# Substitutions in a nanobody designed against Anterior gradient protein 2

The target is Anterior gradient protein 2 from Xenopus laevis.

Target sequence: EAALRKPKRQAGATDTNGAAKSEPAPVKTKGLKTLDRGWGEDIEWAQTYEEGLAKARENNKPLMVIHHLEDCPYSIALKKAFVADKMAQKLAQEDFIMLNLVHPVADENQSPDGHYVPRVIFIDPSLTVRSDLKGRYGNKLYAYDADDIPELITNMKKAKSFLKTEL

Starting nanobody, numbered sequentially along the chain: QLQLVESGGGLVQPGGSLRLSCAASGFTISENAMAWVRQPHGKGLEYIATIFRKESTIWYSDSVKGRFTISRDNAKNTLYLQMNSLKPEDTAMYYCAKTHAYFYDDDGFDYKGQGTQVTVSS

Co-folded model of the target and the binder:
Amino acid sequence: EAALRKPKRQAGATDTNGAAKSEPAPVKTKGLKTLDRGWGEDIEWAQTYEEGLAKARENNKPLMVIHHLEDCPYSIALKKAFVADKMAQKLAQEDFIMLNLVHPVADENQSPDGHYVPRVIFIDPSLTVRSDLKGRYGNKLYAYDADDIPELITNMKKAKSFLKTEL
Amino acid sequence: QLQLVESGGGLVQPGGSLRLSCAASGFTISENAMAWVRQPHGKGLEYIATIFRKESTIWYSDSVKGRFTISRDNAKNTLYLQMNSLKPEDTAMYYCAKTHAYFYDDDGFDYKGQGTQVTVSS
Repeated sequence: EAALRKPKRQAGATDTNGAAKSEPAPVKTKGLKTLDRGWGEDIEWAQTYEEGLAKARENNKPLMVIHHLEDCPYSIALKKAFVADKMAQKLAQEDFIMLNLVHPVADENQSPDGHYVPRVIFIDPSLTVRSDLKGRYGNKLYAYDADDIPELITNMKKAKSFLKTEL
Repeated sequence: QLQLVESGGGLVQPGGSLRLSCAASGFTISENAMAWVRQPHGKGLEYIATIFRKESTIWYSDSVKGRFTISRDNAKNTLYLQMNSLKPEDTAMYYCAKTHAYFYDDDGFDYKGQGTQVTVSS
């Protein structure tokens, strides 16, 4: 039960608070610590792949999907490095729709090059998977180990320049 | 071009010890995460120990923690696995691997070399 030490909900850009429908039962879904799963509590995490895609399109931001297993040594090491890196955290907070998926997952489309973790995949707002943004390994295209944070940051920066699409 | 050659396996009694070696060529061990994985006959691969590029980061599976020690000798470009207090359940083919990811299925894990057999039996 640990504390969901989330400061507050975001005031949003409008701060207009519609009184559209006031319900007394507050919902504390955003700050659920399970949504960040240790990848950064100050980052706003999408709950599902579908929500992430929708938000990426609506906000014209890239979607960064982190695939991991909670007991995996490589996932744990990458998570520690990602949380410790201020640039990675800032990029994630400001420029990306962020999603983390705990494996195994049922949807085979989320494992295009095999069943391995950790894996980081970028998706443009057009919903095009950025297959051009790979880690440094030839046969596990989206793998990053904990010492690859500089390469990950480079690819996060590249992900902000979207591929051209017919949309 | 990459080559990993495991050695040091054999037959040992329960409670015994073995030291496995993995000689690497074609790349620098100290610049990569390295792992020992094992495969009991007719079963899937099990990751048992990982040493990451940073010297202070080592992981062991619960099945071997406290009994096995992974290490490397950078001058010899060689990875080691010291196995103590061996149990019949440790019987498997042991492989060393250059790996930066955890495969939770058997779809394409790449490891080099033929492995070395460890058999723990009375």

All structures and binding effects described here are computed predictions, not measurements.

## Step 1: R53D, Y102M and Y104R

Binder Arg53 forms salt bridges with target Asp145, Asp147 and Asp148. Binder Tyr102 and Tyr104 lie against a patch including target Leu69 and Val117, and make backbone hydrogen bonds to target Val117 and His115, respectively.

Replacing all three is predicted to be very harmful, so the starting design remains the current lead. No reliable binding arrangement emerges. Charge repulsion at Asp53 and the loss of two aromatic rings are plausible causes, but cannot be separated.

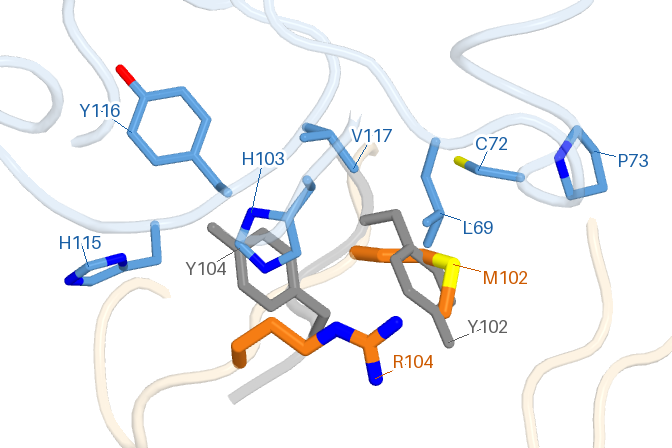
Y102M and Y104R near target Leu69, His115 and Val117, with old side chains gray, new ones orange and target residues blue. Throughout, dashed lines are the polar contacts of just the one model drawn; the text follows the consensus of the predictions, so the two can differ.

## Step 2: A33S, A101G and F103G

Binder Ala33 grazes target Tyr74, Ala101 rests on target Tyr116, and Phe103 contacts target Tyr116 and Lys140.

The variant comes out behind in the prediction and is dropped. Ser33 gains a hydrogen bond to target Asp145, but the glycines make only faint contacts. The binder shifts, and its Tyr104 loses the backbone bond to target His115. Two glycines so close together may loosen the loop, although no substitution is isolated.

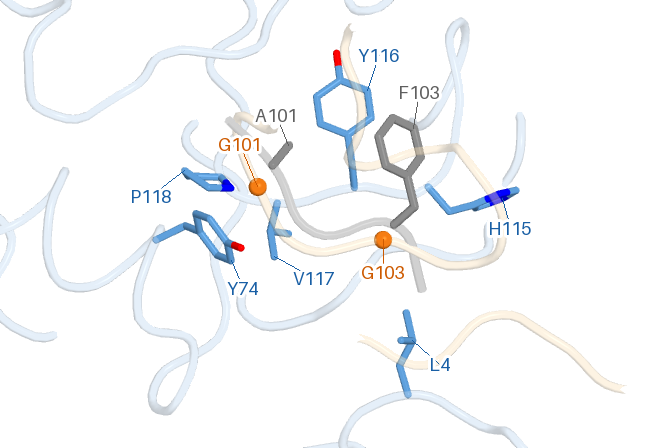
A101G and F103G near target His115, Tyr116 and Val117, with the old binder overlaid on the new pose.

## Step 3: Y104L

Binder Tyr104 touches target Leu69, His103, Pro104, His115, Tyr116 and Val117, and hydrogen-bonds to that His103.

Leucine is predicted to be helpful, and this variant becomes the current lead. Leu104 retains only the packing against target Pro104 and the backbone bond to target His115. The contacts do not explain the gain.

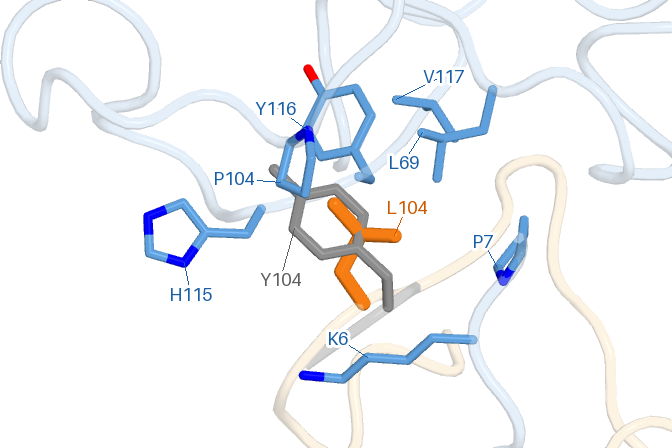
Y104L beside target Leu69, Pro104 and His115.

## Step 4: F103G, L104Y and D106E

Binder Phe103 lies against target Tyr116 and Lys140, Leu104 contacts target Pro104 and His115, and Asp106 has no steady partner.

Together the substitutions are predicted to be harmless but bring no gain, leaving the current lead unchanged. Gly103 only brushes the target, and Glu106 stays free. Tyr104 regains its hydrogen bond to target His103 but lacks the backbone bond to target His115. Opposing effects may cancel.

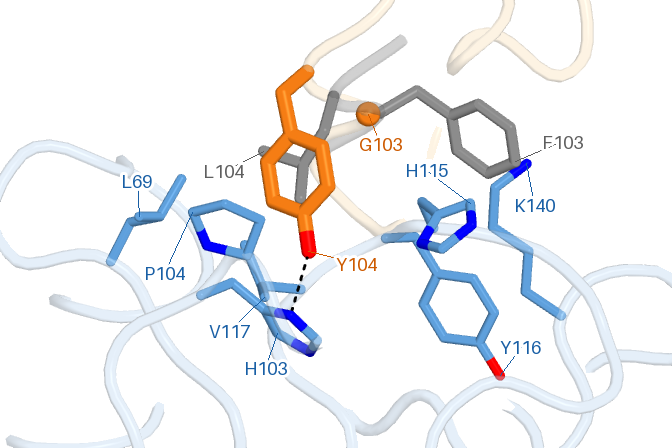
L104Y and F103G near target His103, His115, Tyr116 and Lys140.

## Step 5: A33P, L104Y and G108D

Binder Ala33 lightly touches target Tyr74 and Asp145, Leu104 contacts target Pro104 and His115, and Gly108 just reaches target Lys140.

This combination comes out ahead in the prediction, and all three substitutions are carried forward. Pro33 settles against target Tyr137 and Asp145, Tyr104 contacts target Leu69 and keeps the backbone bond to target His115, and Asp108 forms a salt bridge with target Lys140. The charge pair and proline packing are the likelier contributors, since tyrosine trails leucine in step 3, but neither is tested alone.

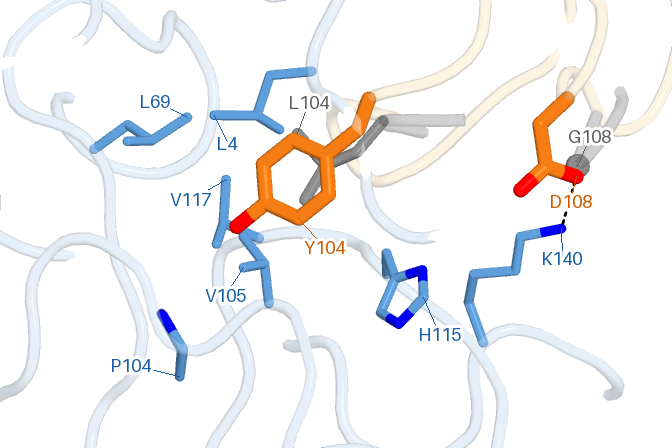
L104Y and G108D with target Leu69, His115 and Lys140.

## Step 6: A101P, D106S and D108G

Binder Ala101 sits on target Tyr116, Asp106 grazes target Lys6, and Asp108 pairs with target Lys140.

The prediction comes out about level, and the current lead stands. The salt bridge disappears, Ser106 brushes target Leu4, and Pro101 contacts target Tyr74, Tyr137, Lys140 and Ala143. In the shifted pose, binder Tyr47 and Thr50 leave target Tyr74. The new packing may offset these losses.

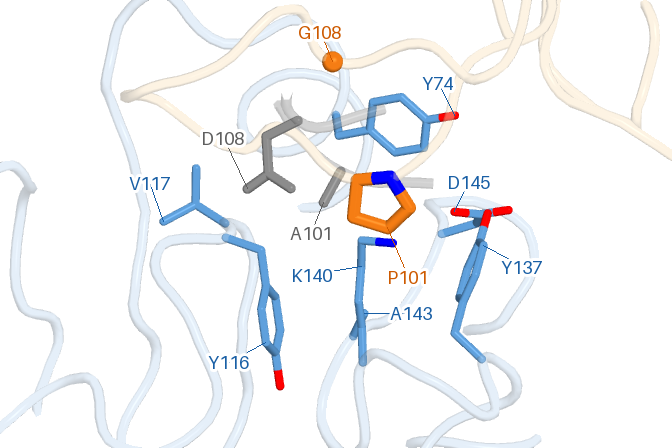
A101P and D108G near target Tyr74, Tyr137 and Lys140.

## Step 7: R53W

Binder Arg53 forms salt bridges with target Asp145 and Asp148, hydrogen-bonds with target Asp147, and lies against the like-charged target Arg136.

Tryptophan comes out far behind in the prediction and is not kept. It still packs against and hydrogen-bonds to target Asp147, but both salt bridges vanish and the binder moves. A bulky neutral ring probably cannot replace a positive charge at this acidic loop.

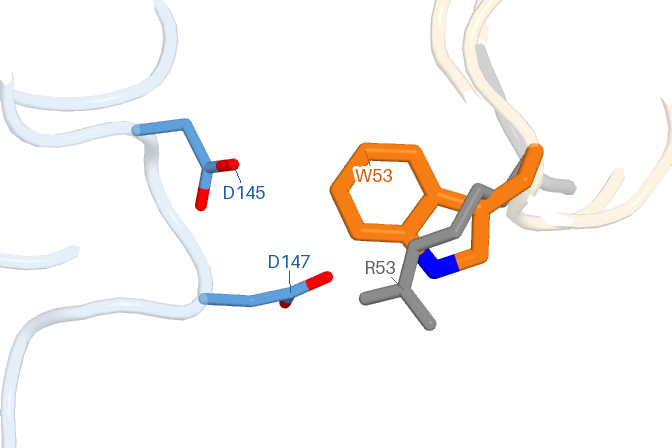
R53W beside target Asp145 and Asp147, with the old binder overlaid on the new pose.

## Step 8: E31K

Binder Glu31 hydrogen-bonds through its backbone to target Arg136.

The charge reversal is predicted to be harmful, so glutamate stays. Lys31 keeps the backbone bond, but the pose changes, separating binder His100 from target Asn139 and binder Tyr102 from target Tyr74. Extra positive charge near target Arg136 may be unfavorable, though the local contacts do not establish this.

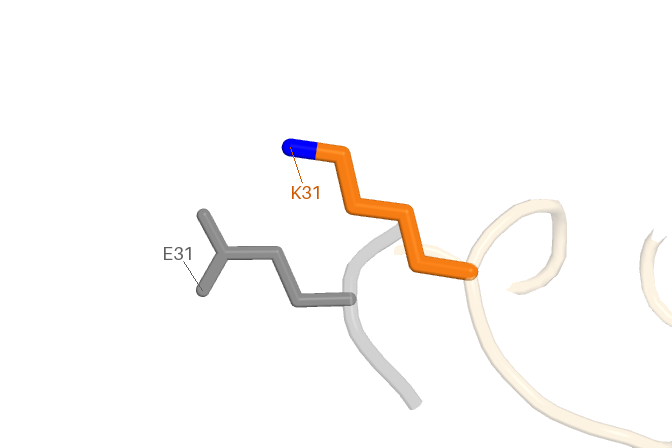
E31K on the binder, with no target residue close enough to draw.

## Step 9: Y102T, F103Y and D105Y

Binder Tyr102 contacts target Leu69, Cys72, Tyr74 and Val117, pairing backbones with the last. Phe103 touches target Tyr116 and Lys140, and Asp105 grazes target Lys6.

Predicted to be very harmful, the set is discarded. The loop appears to slip by one residue: Tyr103 takes over the backbone bond to target Val117, Thr102 hydrogen-bonds to target Lys140, and Tyr105 reaches target His103. Binder Tyr47 and Thr50 lose target Tyr74. Removing the ring at position 102 may drive this rearrangement, but either new tyrosine could contribute.

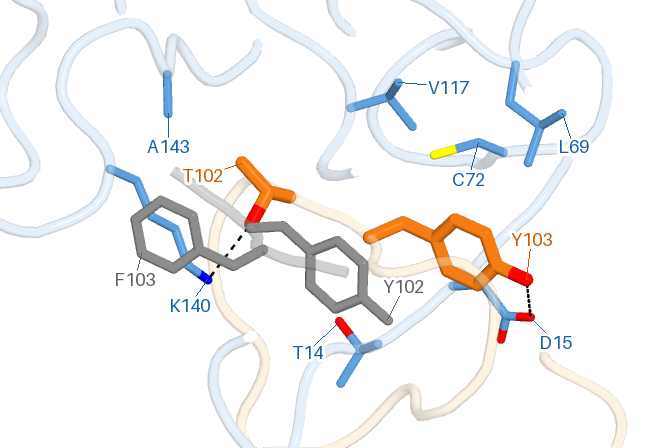
Y102T and F103Y near target Leu69, Cys72, Val117 and Lys140.

## Step 10: F52Y, K54S and Y102D

Binder Phe52 rests on target Tyr74, Ala77 and Asp145, Lys54 contacts target Asp147, and Tyr102 occupies the patch around target Leu69 and Val117.

The variant falls far behind the current lead in the prediction and is dropped. The binder cannot be placed with confidence. A carboxylate in the largely nonpolar site of Tyr102 is a likely cause, although the other substitutions may add to the loss.

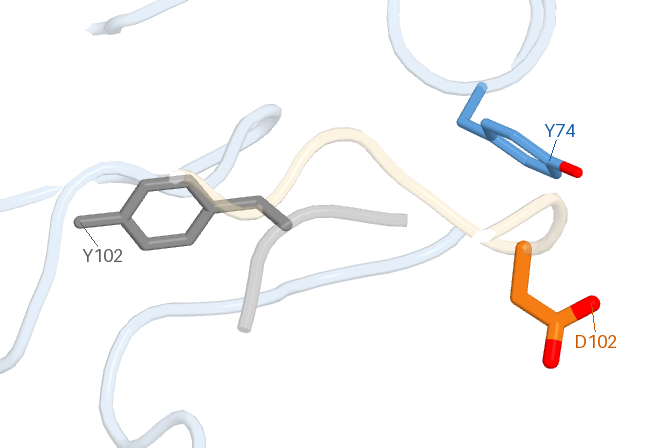
Y102D near target Tyr74, with the old binder overlaid on the new pose.

## Step 11: N32W

Binder Asn32 makes only glancing contact with target Tyr137.

The prediction suggests that tryptophan is probably harmful, and it is not adopted. Trp32 packs against target Tyr137, while the binder shifts and its Phe52 trades target Asp145 for target Pro73. Accommodating the large ring may disturb the neighboring fit.

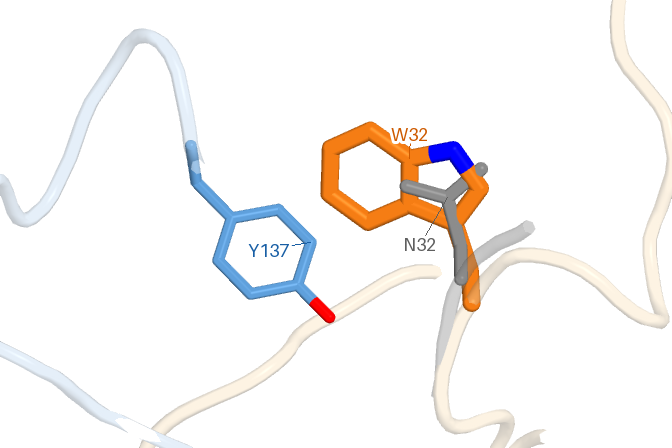
N32W beside target Tyr137.

## Step 12: F103G

Binder Phe103, which lies against target Tyr116 and Lys140, is here replaced on its own.

Glycine is predicted to be helpful and joins the current lead. It only skims target His115 and Tyr116, while binder Tyr104 gains packing against target Val117. Removing the ring may let the adjacent residues seat better. The same substitution brings no net gain in steps 2 and 4, where accompanying changes or the different background may mask it.

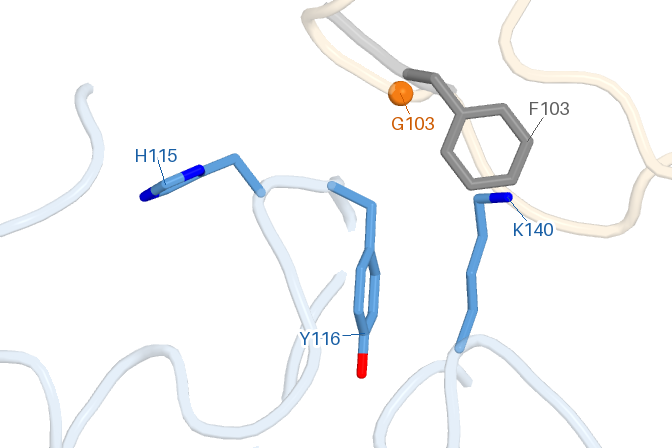
F103G near target His115, Tyr116 and Lys140.

## Step 13: F52Y

Binder Phe52 contacts target Tyr74 and Ala77 in a helix, and target Asp145 in the acidic loop.

Tyrosine comes out slightly behind in the prediction, so phenylalanine is retained. Tyr52 keeps these contacts and adds target Ala146, but binder Tyr104 loses target Val117. That loss, or the cost of partly burying a hydroxyl, could account for the small difference.

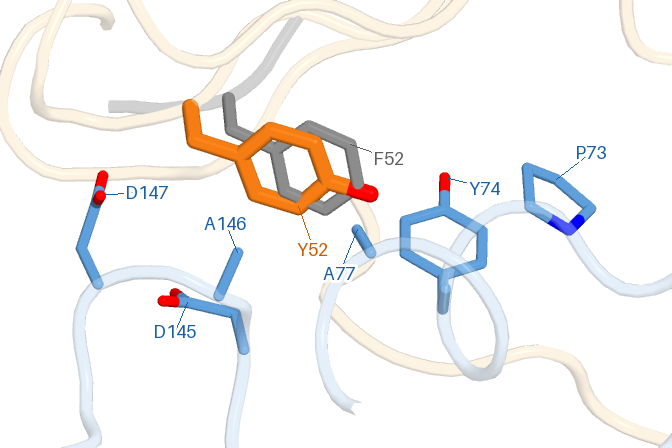
F52Y with target Tyr74, Ala77, Asp145 and Ala146.

## Step 14: R53K

Binder Arg53 bridges to target Asp145 and Asp148, leans on target Arg136, and hydrogen-bonds to the backbone of target Asp147.

Lysine is predicted to be harmful, and the current lead holds. Lys53 preserves both salt bridges but loses the Arg136 packing and the bond to the Asp147 backbone. Charge alone appears insufficient, perhaps because arginine's flat guanidinium group offers more surface and more hydrogen-bond donors.

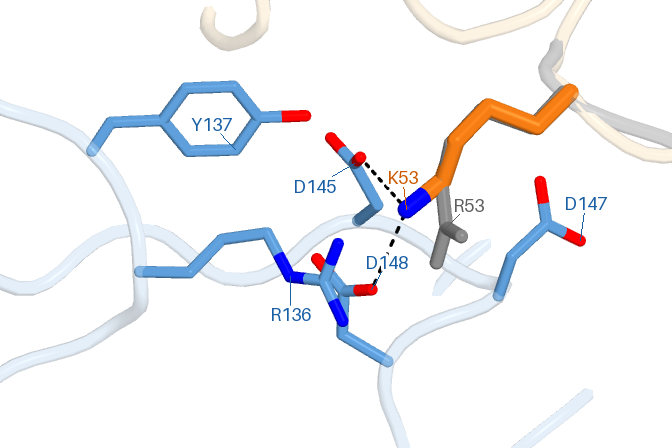
R53K near target Arg136, Asp145, Asp147 and Asp148, with the old binder overlaid on the new pose.

## The resulting design

The best design is that of step 12, which comes out far ahead of the starting nanobody in the prediction. It carries A33P, F103G and G108D, with position 104 back at tyrosine.

Final sequence: QLQLVESGGGLVQPGGSLRLSCAASGFTISENPMAWVRQPHGKGLEYIATIFRKESTIWYSDSVKGRFTISRDNAKNTLYLQMNSLKPEDTAMYYCAKTHAYGYDDDDFDYKGQGTQVTVSS

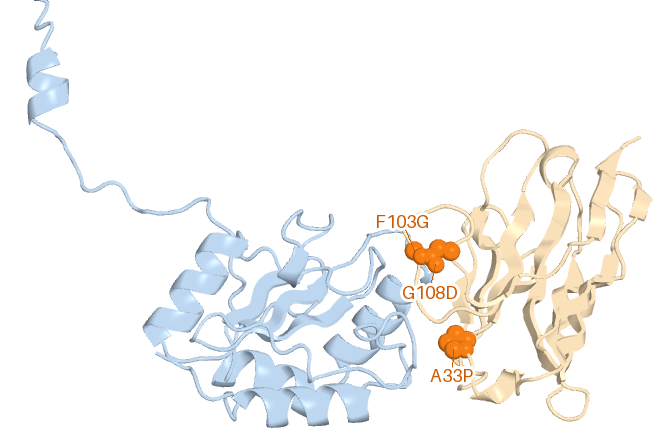
The whole final complex, with the target pale blue, the binder pale orange and side chains that differ from the start as orange spheres.

## What the predictions favor

At the target's acidic loop, Asp145 to Asp148, the predictions favor arginine at binder position 53. They also favor keeping aromatic Tyr102 against target Leu69, Cys72, Tyr74 and Val117, although it is only ever replaced alongside other residues. Binder positions 102 and 104 pair with the target backbone, and 104 accepts leucine or tyrosine.

Binder Tyr47, Phe52 and Trp59 supply aromatic packing on the target helix around Tyr74, with phenylalanine slightly preferred to tyrosine at 52. Glycine is favored over phenylalanine at binder position 103. Pro33 and Asp108, the latter facing target Lys140, are supported only as part of a combination.

The predictions disfavor replacing binder Arg53, even with lysine, and placing lysine at 31 or, probably, tryptophan at 32. They also disfavor combinations that remove the Tyr102 ring or put glycine at both 101 and 103.